# Tuning a minibinder against a Prasinovirus protein

The starting design is a 76-residue minibinder that rests its second and third helices against a mostly helical surface of its target, an Immunity protein 30 domain-containing protein from an unclassified Prasinovirus.

Target sequence: MFNVLSNFSLTKIWAKMCHEKNYRDLLKLIEEGDYVELKSWGKEIVEYIDYEMRNETDNYLMYQIGSHKDHTKGRILFQIFKSVCDEMSPYHWSEIMALMGQSLMRASVEIQNIKLLEHAMCHVDEIYLERLLHEIDAPEVSKWYDENFIVT

Starting design: MSFFDDDGPFDPYLPERLRPLIRRYARRFRSEPFPQPPEIAVNLMVNLAYYEHPELFRSVRDVVLFRREFRRRVLP

Computed backbone of the complex, before any changes:
Amino acid sequence: MFNVLSNFSLTKIWAKMCHEKNYRDLLKLIEEGDYVELKSWGKEIVEYIDYEMRNETDNYLMYQIGSHKDHTKGRILFQIFKSVCDEMSPYHWSEIMALMGQSLMRASVEIQNIKLLEHAMCHVDEIYLERLLHEIDAPEVSKWYDENFIVT
Amino acid sequence: MSFFDDDGPFDPYLPERLRPLIRRYARRFRSEPFPQPPEIAVNLMVNLAYYEHPELFRSVRDVVLFRREFRRRVLP
């Protein structure tokens, strides 16, 4: 009796450890802005998005994309994610952005990457952006939002 | 019963090209049960409309105006 349940437990632990390592490797690629290597992962990226959404993580993938100090690299990284996910069902991309898009929005506001923030706003309710602007000092974003989305 | 949407006139800033899309997706939202909370379900349906008809959304402003009008029509 001692070994049969252990074997199932060890197999499950091994699979979890492999996912955790690959997830950390993916985070490092995003942080470094290595979009050439990220692109080579292809559809495997989706597995780690799903891993993040199903686990008690802080949605670091989208936050790391949005936090990139080089605004152009951040946008390129996002477009790679989007292109990989476009090959999925229509509901899968929508679900990803409905759940993870707030992390992208927060990061974009923090570094004032307005072009990336526009992508987040396609998927995330602008009420969340209004809340972020009350807690984050982002004067260029505040001006841009007031000029474009406050209607009279 | 009216064959028009009884939720009142559209937001005047909402582009006319998006008005039939609002009606189509509002009808779809009301006819399909969603297991998610209502606020999530609204965002999912708006994202789907954007994904299925990207040519009708010419700016992020279009998406924001669409979402505001859609939410108003499908949530209490």

Binder helix 2 lays L44, N47, L48, Y50 and Y51 across the target near P90, S94 and H123. On helix 3, V60, V63 and V64 cover a patch around target C122 and F149, while binder R67, R68 and R71 form salt bridges with target E126.

All structures and binding changes here are computed predictions, not measurements. Every mutation is in the binder, and each variant is built on and compared with the reference, the best design so far.

## 1. V60P

V60, on helix 3, sits against target E118, M121, C122 and F149. Taken on its own, V60P appears binding-neutral in the model and is not kept. Proline retains target E118 and C122 but loses M121 and F149, suggesting that valine's exact fit is dispensable.

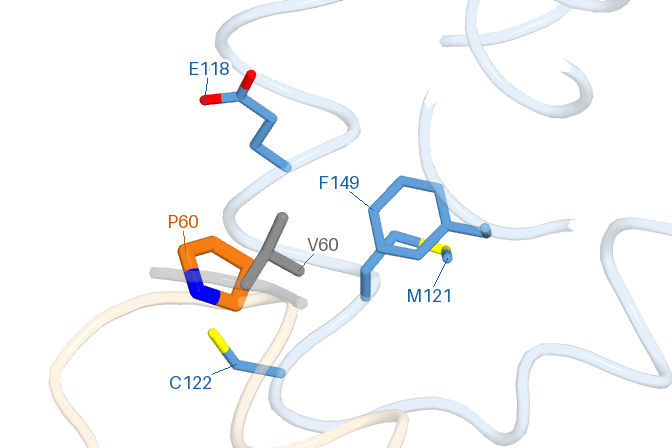
V60P beside target E118, M121, C122 and F149, with the old side chain gray, the new one orange and target residues blue. Dashes in these pictures mark polar contacts in a single prediction; some don't hold up in repeat predictions, and the text doesn't count them.

## 2. E32L/V64T/R71Y

Loop residue E32 grazes target Y91, and V64 lies against target E126 and F149. R71 pairs with target D125 and E126 and leans on I127. Predicted affinity goes down, with no reliable placement of the binder. Lost salt bridges or a hydroxyl beside target F149 could each be responsible.

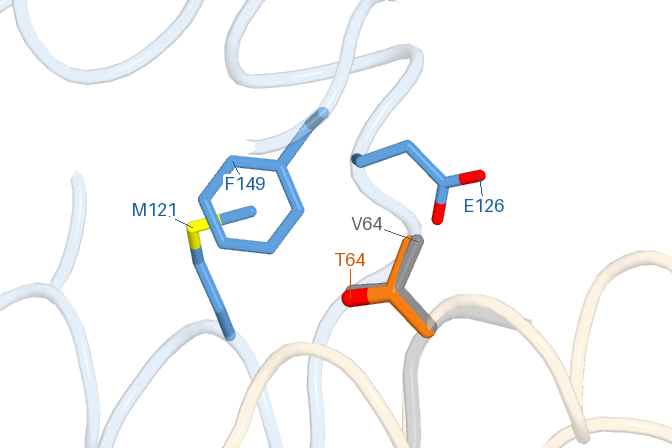
V64T overlaid on the reference pose, near target M121, E126 and F149.

## 3. R67I

R67 hydrogen-bonds to the target backbone at M121, C122 and V124, touches D125 and forms a salt bridge with E126. The model says R67I weakens the interface, and the pose becomes uncertain. Short, nonpolar isoleucine offers neither charge nor side-chain hydrogen bonds, which probably explains the loss.

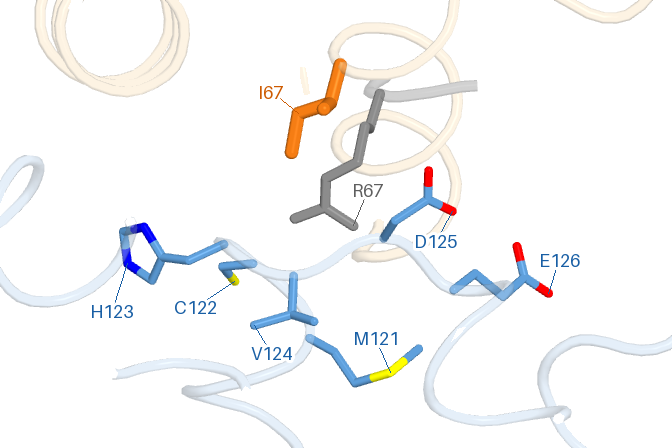
R67I beside the target stretch from M121 to E126.

## 4. L44Y/N47M/R61E

L44 rests on target S94 and E95. N47 hydrogen-bonds to target H123 and the S94 backbone, and R61 to the target's N148 backbone. The computed change in binding is a decrease, and the new contacts are unresolved. Methionine and glutamate cannot donate the original hydrogen bonds, and tyrosine may crowd the surface.

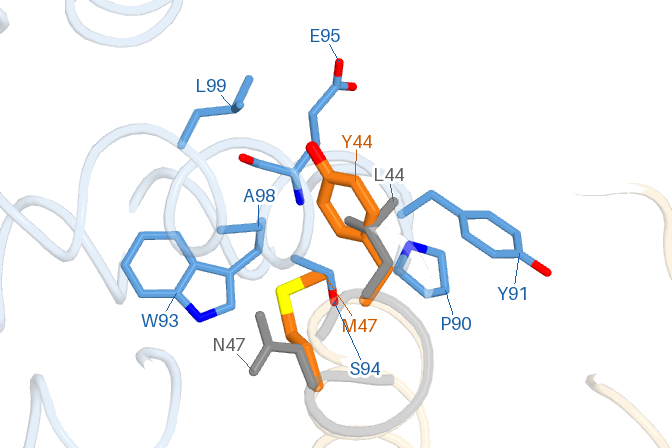
N47M and L44Y overlaid on the reference pose, near target Y91, S94, E95 and A98.

## 5. V60S

The reference is still the starting design, with V60 against target E118, M121, C122 and F149. With V60S, the binder is predicted to hold the target more tightly, and it becomes the reference.

Serine hydrogen-bonds to target E118 while still touching F149. Nearby, R61 gains contact with target F149, and R67 loses its bond to the target's C122 backbone. The likely benefit is a hydroxyl to partner the glutamate, something neither valine nor proline supplies.

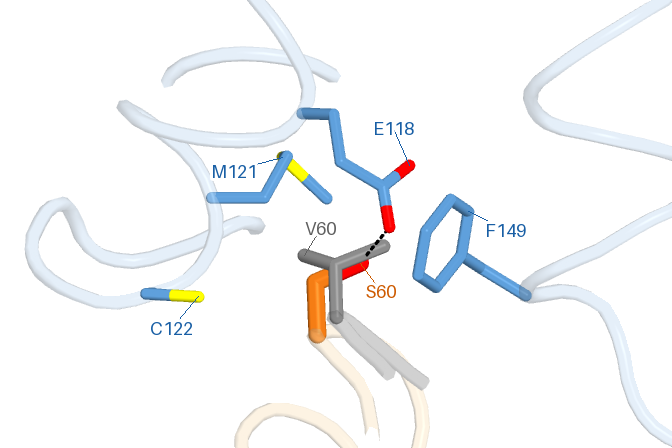
V60S beside target E118, M121, C122 and F149.

## 6. L48Y/R61I/R67K

L48 touches target Y91, R61 engages target N148 and F149, and R67 links the target's V124 backbone with E126. For this variant, predicted affinity declines sharply, and no dependable pose emerges. Lysine keeps the charge but may not reproduce arginine's spread of hydrogen bonds, though the other mutations could matter as much.

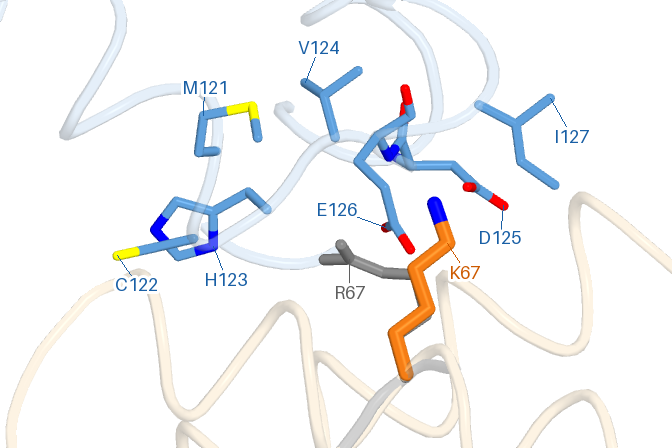
R67K overlaid on the reference pose, along target M121 to I127.

## 7. Y50L/L65I/R68M

Y50 covers target C122 and H123, and L65 brushes target V151. R68 pairs with target E126 and E130 and hydrogen-bonds to Y145 and the F149 backbone. Taken together, the mutations appear to strongly disfavor binding in the model. The geometry is unresolved, but losing R68's polar network is a plausible cause.

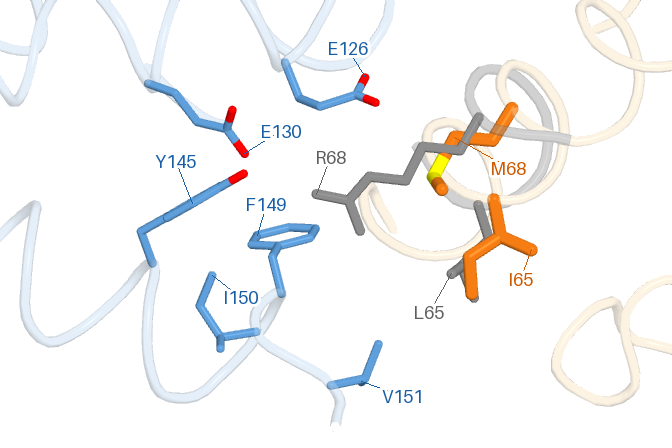
R68M and L65I near target E126, E130, Y145, F149 and V151.

## 8. N43Y/V64K/R67K

N43 hydrogen-bonds to the target's H123 backbone, V64 contacts target E126 and F149, and R67 spans target V124 to E126. Predicted affinity drops steeply, leaving no trustworthy pose. Although the target is acidic here, lysine may fit poorly in valine's compact site, and tyrosine may be too large to replace N43.

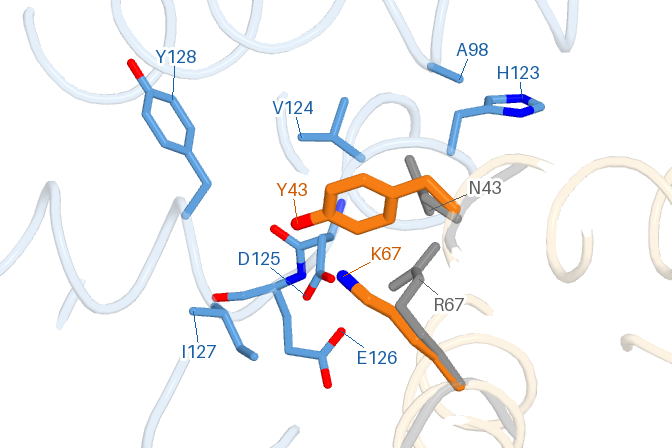
N43Y and R67K overlaid on the reference pose, near target A98 and H123 to Y128.

## 9. V64E

V64 nestles against target E126 and F149. The model says V64E greatly weakens the interface, and it cannot place the binder with confidence. Glutamate probably brings a repelling charge close to target E126 while depriving the F149 ring of a nonpolar neighbor.

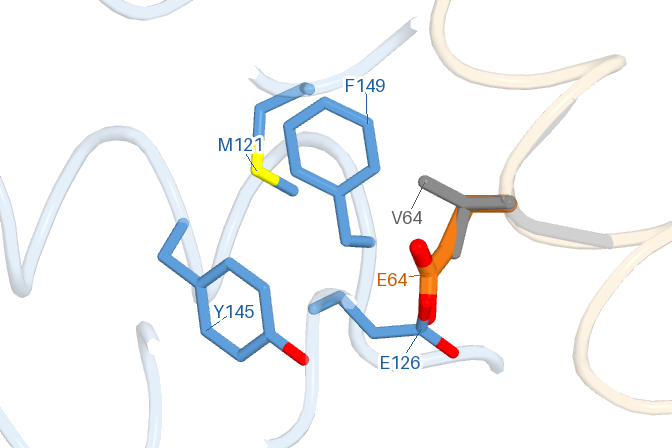
V64E overlaid on the reference pose, near target M121, E126, Y145 and F149.

## 10. E39Q/L44D/L48M

On helix 2, E39 has no stable partner, L44 now rests on target A98, and L48 meets target Y91. Computed binding is essentially unchanged, so the reference stays.

Q39 and D44 only skim target D125 and A98, respectively, and M48 makes no lasting contact. Binder Y51 trades target P90 for H92, N43 gains target D125, and Y13 loses a bond to target T152. Either the leucines contribute little, or these shifts compensate.

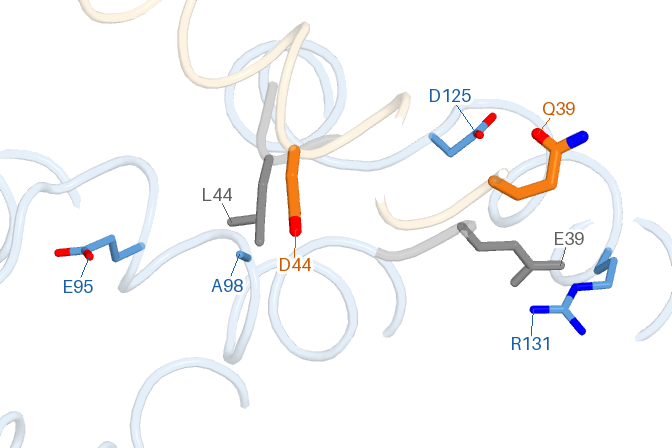
L44D and E39Q near target E95, A98, D125 and R131.

## 11. Y50W/E52M/R61N

Y50 lies over target C122 and H123, E52 grazes target Y91, and R61 reaches the target's N148 backbone and F149. This binder is expected to bind much more loosely, and its pose is uncertain. Tryptophan may be too bulky, or asparagine too short to reach the target backbone.

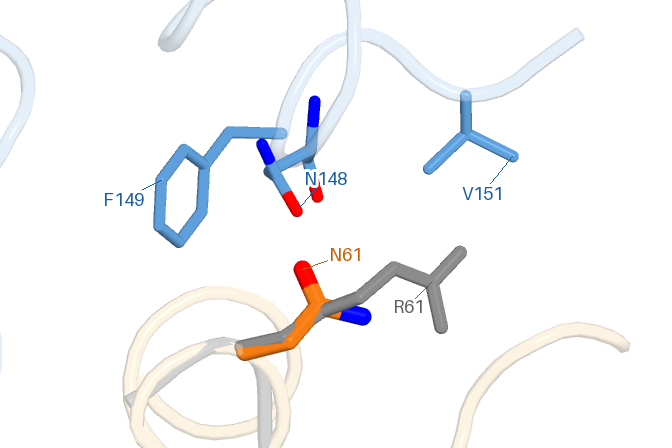
R61N overlaid on the reference pose, near target N148, F149 and V151.

## 12. I40V/E52R/V64S

I40 and E52 lightly touch target A98 and Y91, respectively, while V64 sits against target E126 and F149. For this variant, predicted affinity declines sharply, with no reliable structure. Lost nonpolar packing at position 64 would fit the other substitutions there, although serine is not tested alone.

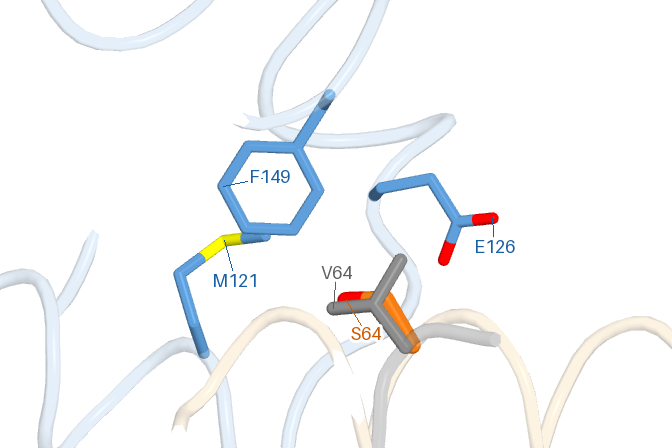
V64S beside target M121, E126 and F149.

## 13. P9A/Y13F/Y51V

Loop residue P9 has no stable target contact. Y13 touches target V151 and hydrogen-bonds to the T152 backbone, and Y51, on helix 2, rests on target P90. Taken together, the mutations appear to strongly favor binding in the model, and all three join V60S in the reference.

A9 stays off the interface, F13 lies against target V151 and T152, and V51 contacts both target P90 and Y91. Binder E52 also settles against target Y91, while L44 loses target A98 and R67 its bond to target V124. The smaller valine may let helix 2 seat better, but no single mutation can be credited.

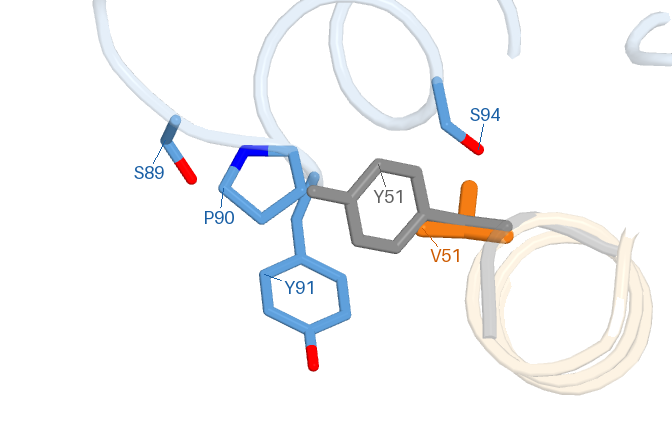
Y51V beside target S89, P90, Y91 and S94.

## 14. E39F

E39 now sits near target D125, another negative charge. With E39F, predicted affinity stays flat, and the mutation is not kept. Phenylalanine merely brushes the aspartate, suggesting that the repulsion is minor and that a ring finds little to cover here.

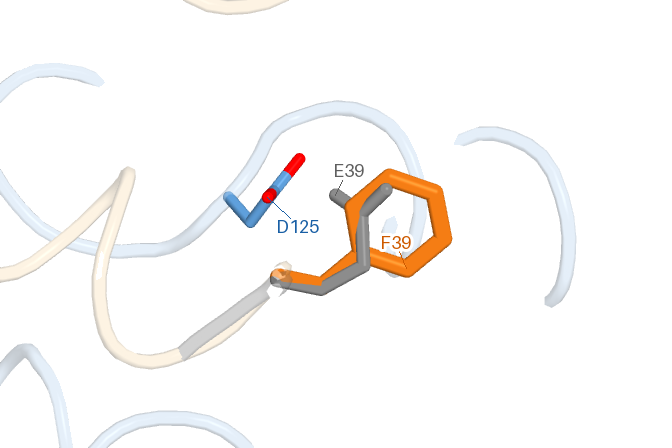
E39F beside target D125.

## 15. L48V/S60P/F70M

L48 contacts target Y91, S60 now rests on target M121 without its earlier hydrogen bond, and F70, on helix 3, has no stable target partner. The model says this combination strengthens the interface, and it becomes the reference.

P60 meets target E118, C122 and F149, V48 only grazes target Y91, and M70 remains uninvolved. Binder N43 and N47 gain contact with target D125 and S94, respectively, and R67 bonds to the target's M121 backbone. Proline may fill the site better than a serine lacking its partner. It is neutral against valine in variant 1, however, so the gain may depend on the background or the accompanying mutations.

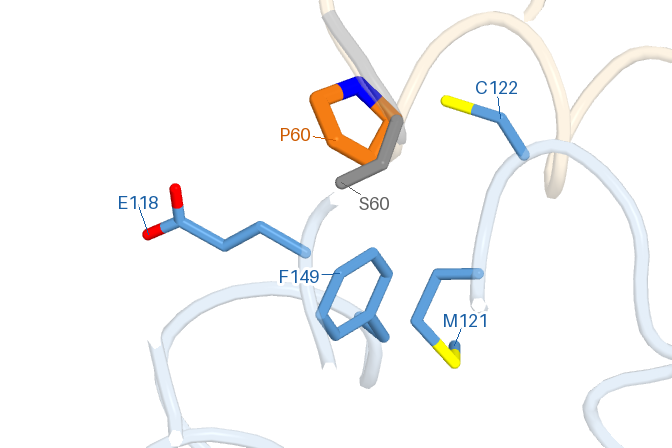
S60P beside target E118, M121, C122 and F149.

## 16. E39H/Y50W/R67Y

E39 skims target D125, Y50 covers target C122 and H123, and R67 ties the target's M121 backbone to E126. The computed change in binding is a large decrease, with no clear pose. Tyrosine cannot replace arginine's salt bridge, a likely cost, and tryptophan may add crowding.

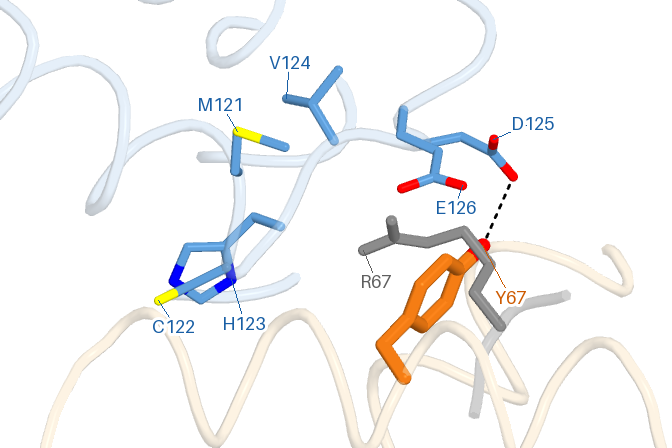
R67Y beside the target stretch from M121 to E126.

## 17. I40L/Y50M/R67D

I40 brushes target L99, Y50 lies on target C122 and H123, and R67 engages target M121, D125 and E126. This binder is predicted to bind far more loosely, and its contacts cannot be assigned. Aspartate probably turns attraction to the target's acidic residues into repulsion, and losing the Y50 ring may also hurt.

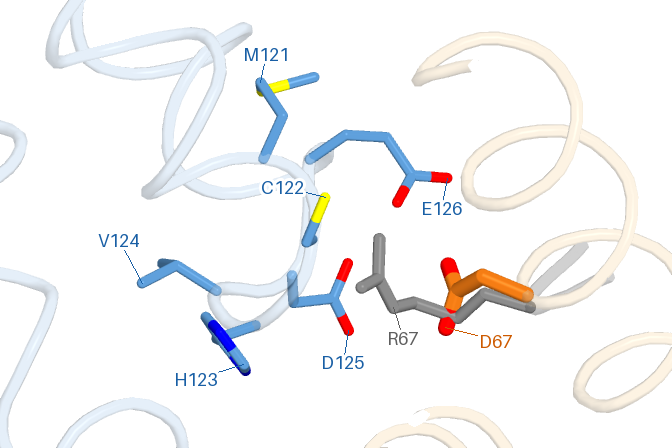
R67D overlaid on the reference pose, along target M121 to E126.

## 18. Q36K

Loop residue Q36 makes glancing contact with target L99. For the Q36K variant, predicted affinity declines, so the reference stays. Lysine finds no stable partner, and binder L44 loses its contact with target L99. A small shift in seating is possible, but the contacts do not fully explain the result.

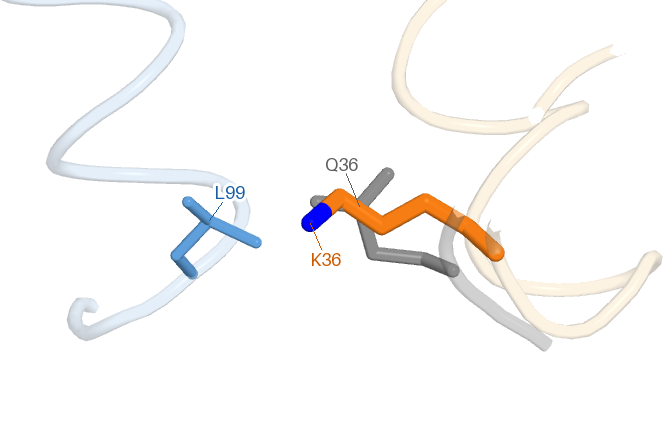
Q36K beside target L99.

## What this target wants from a binder

The best design is variant 15, which carries P9A/Y13F/L48V/Y51V/V60P/F70M relative to the start. It is predicted to bind far better than the starting design, with a confidently modelled interface.

Final design: MSFFDDDGAFDPFLPERLRPLIRRYARRFRSEPFPQPPEIAVNLMVNVAYVEHPELFRSPRDVVLFRREMRRRVLP

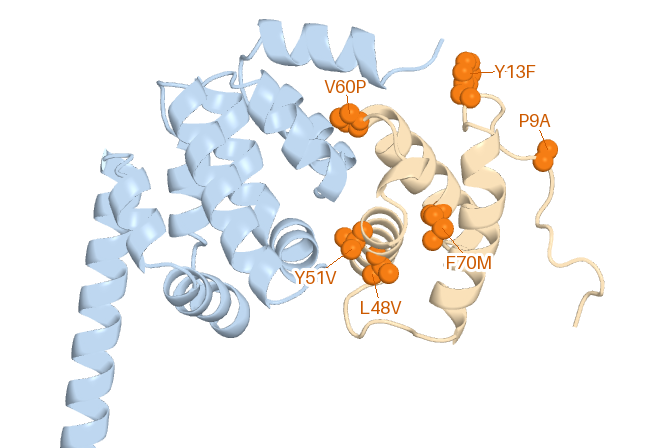
The final complex, with the target pale blue, the binder pale orange and side chains that differ from the start as orange spheres.

The predictions favor arginines at binder positions 67, 68 and 71, facing the acidic patch of target D125, E126 and E130. R67 and R68 also hydrogen-bond to the target backbone, so charge is probably only part of their value. The evidence is firmest for R67, the only one replaced alone. Beside them, compact, nonpolar V63 and V64 cover target C122 and F149, and R61 reaches the target's N148 backbone. Position 60 accepts small side chains, with serine or proline favored according to context.

On helix 2, the favored design keeps N43 and N47 hydrogen-bonded to target H123, and the Y50 ring over target C122 and H123. Valine at 51, against target P90 and Y91, and phenylalanine at loop position 13, against target V151, belong to the combination with the largest predicted gain. Positions 39, 44 and 48 appear more forgiving.

The predictions argue against replacing the interface arginines, putting charged or polar residues at 64, or placing lysine at 36. Replacing Y50 also looks risky, though it is only tried alongside other mutations.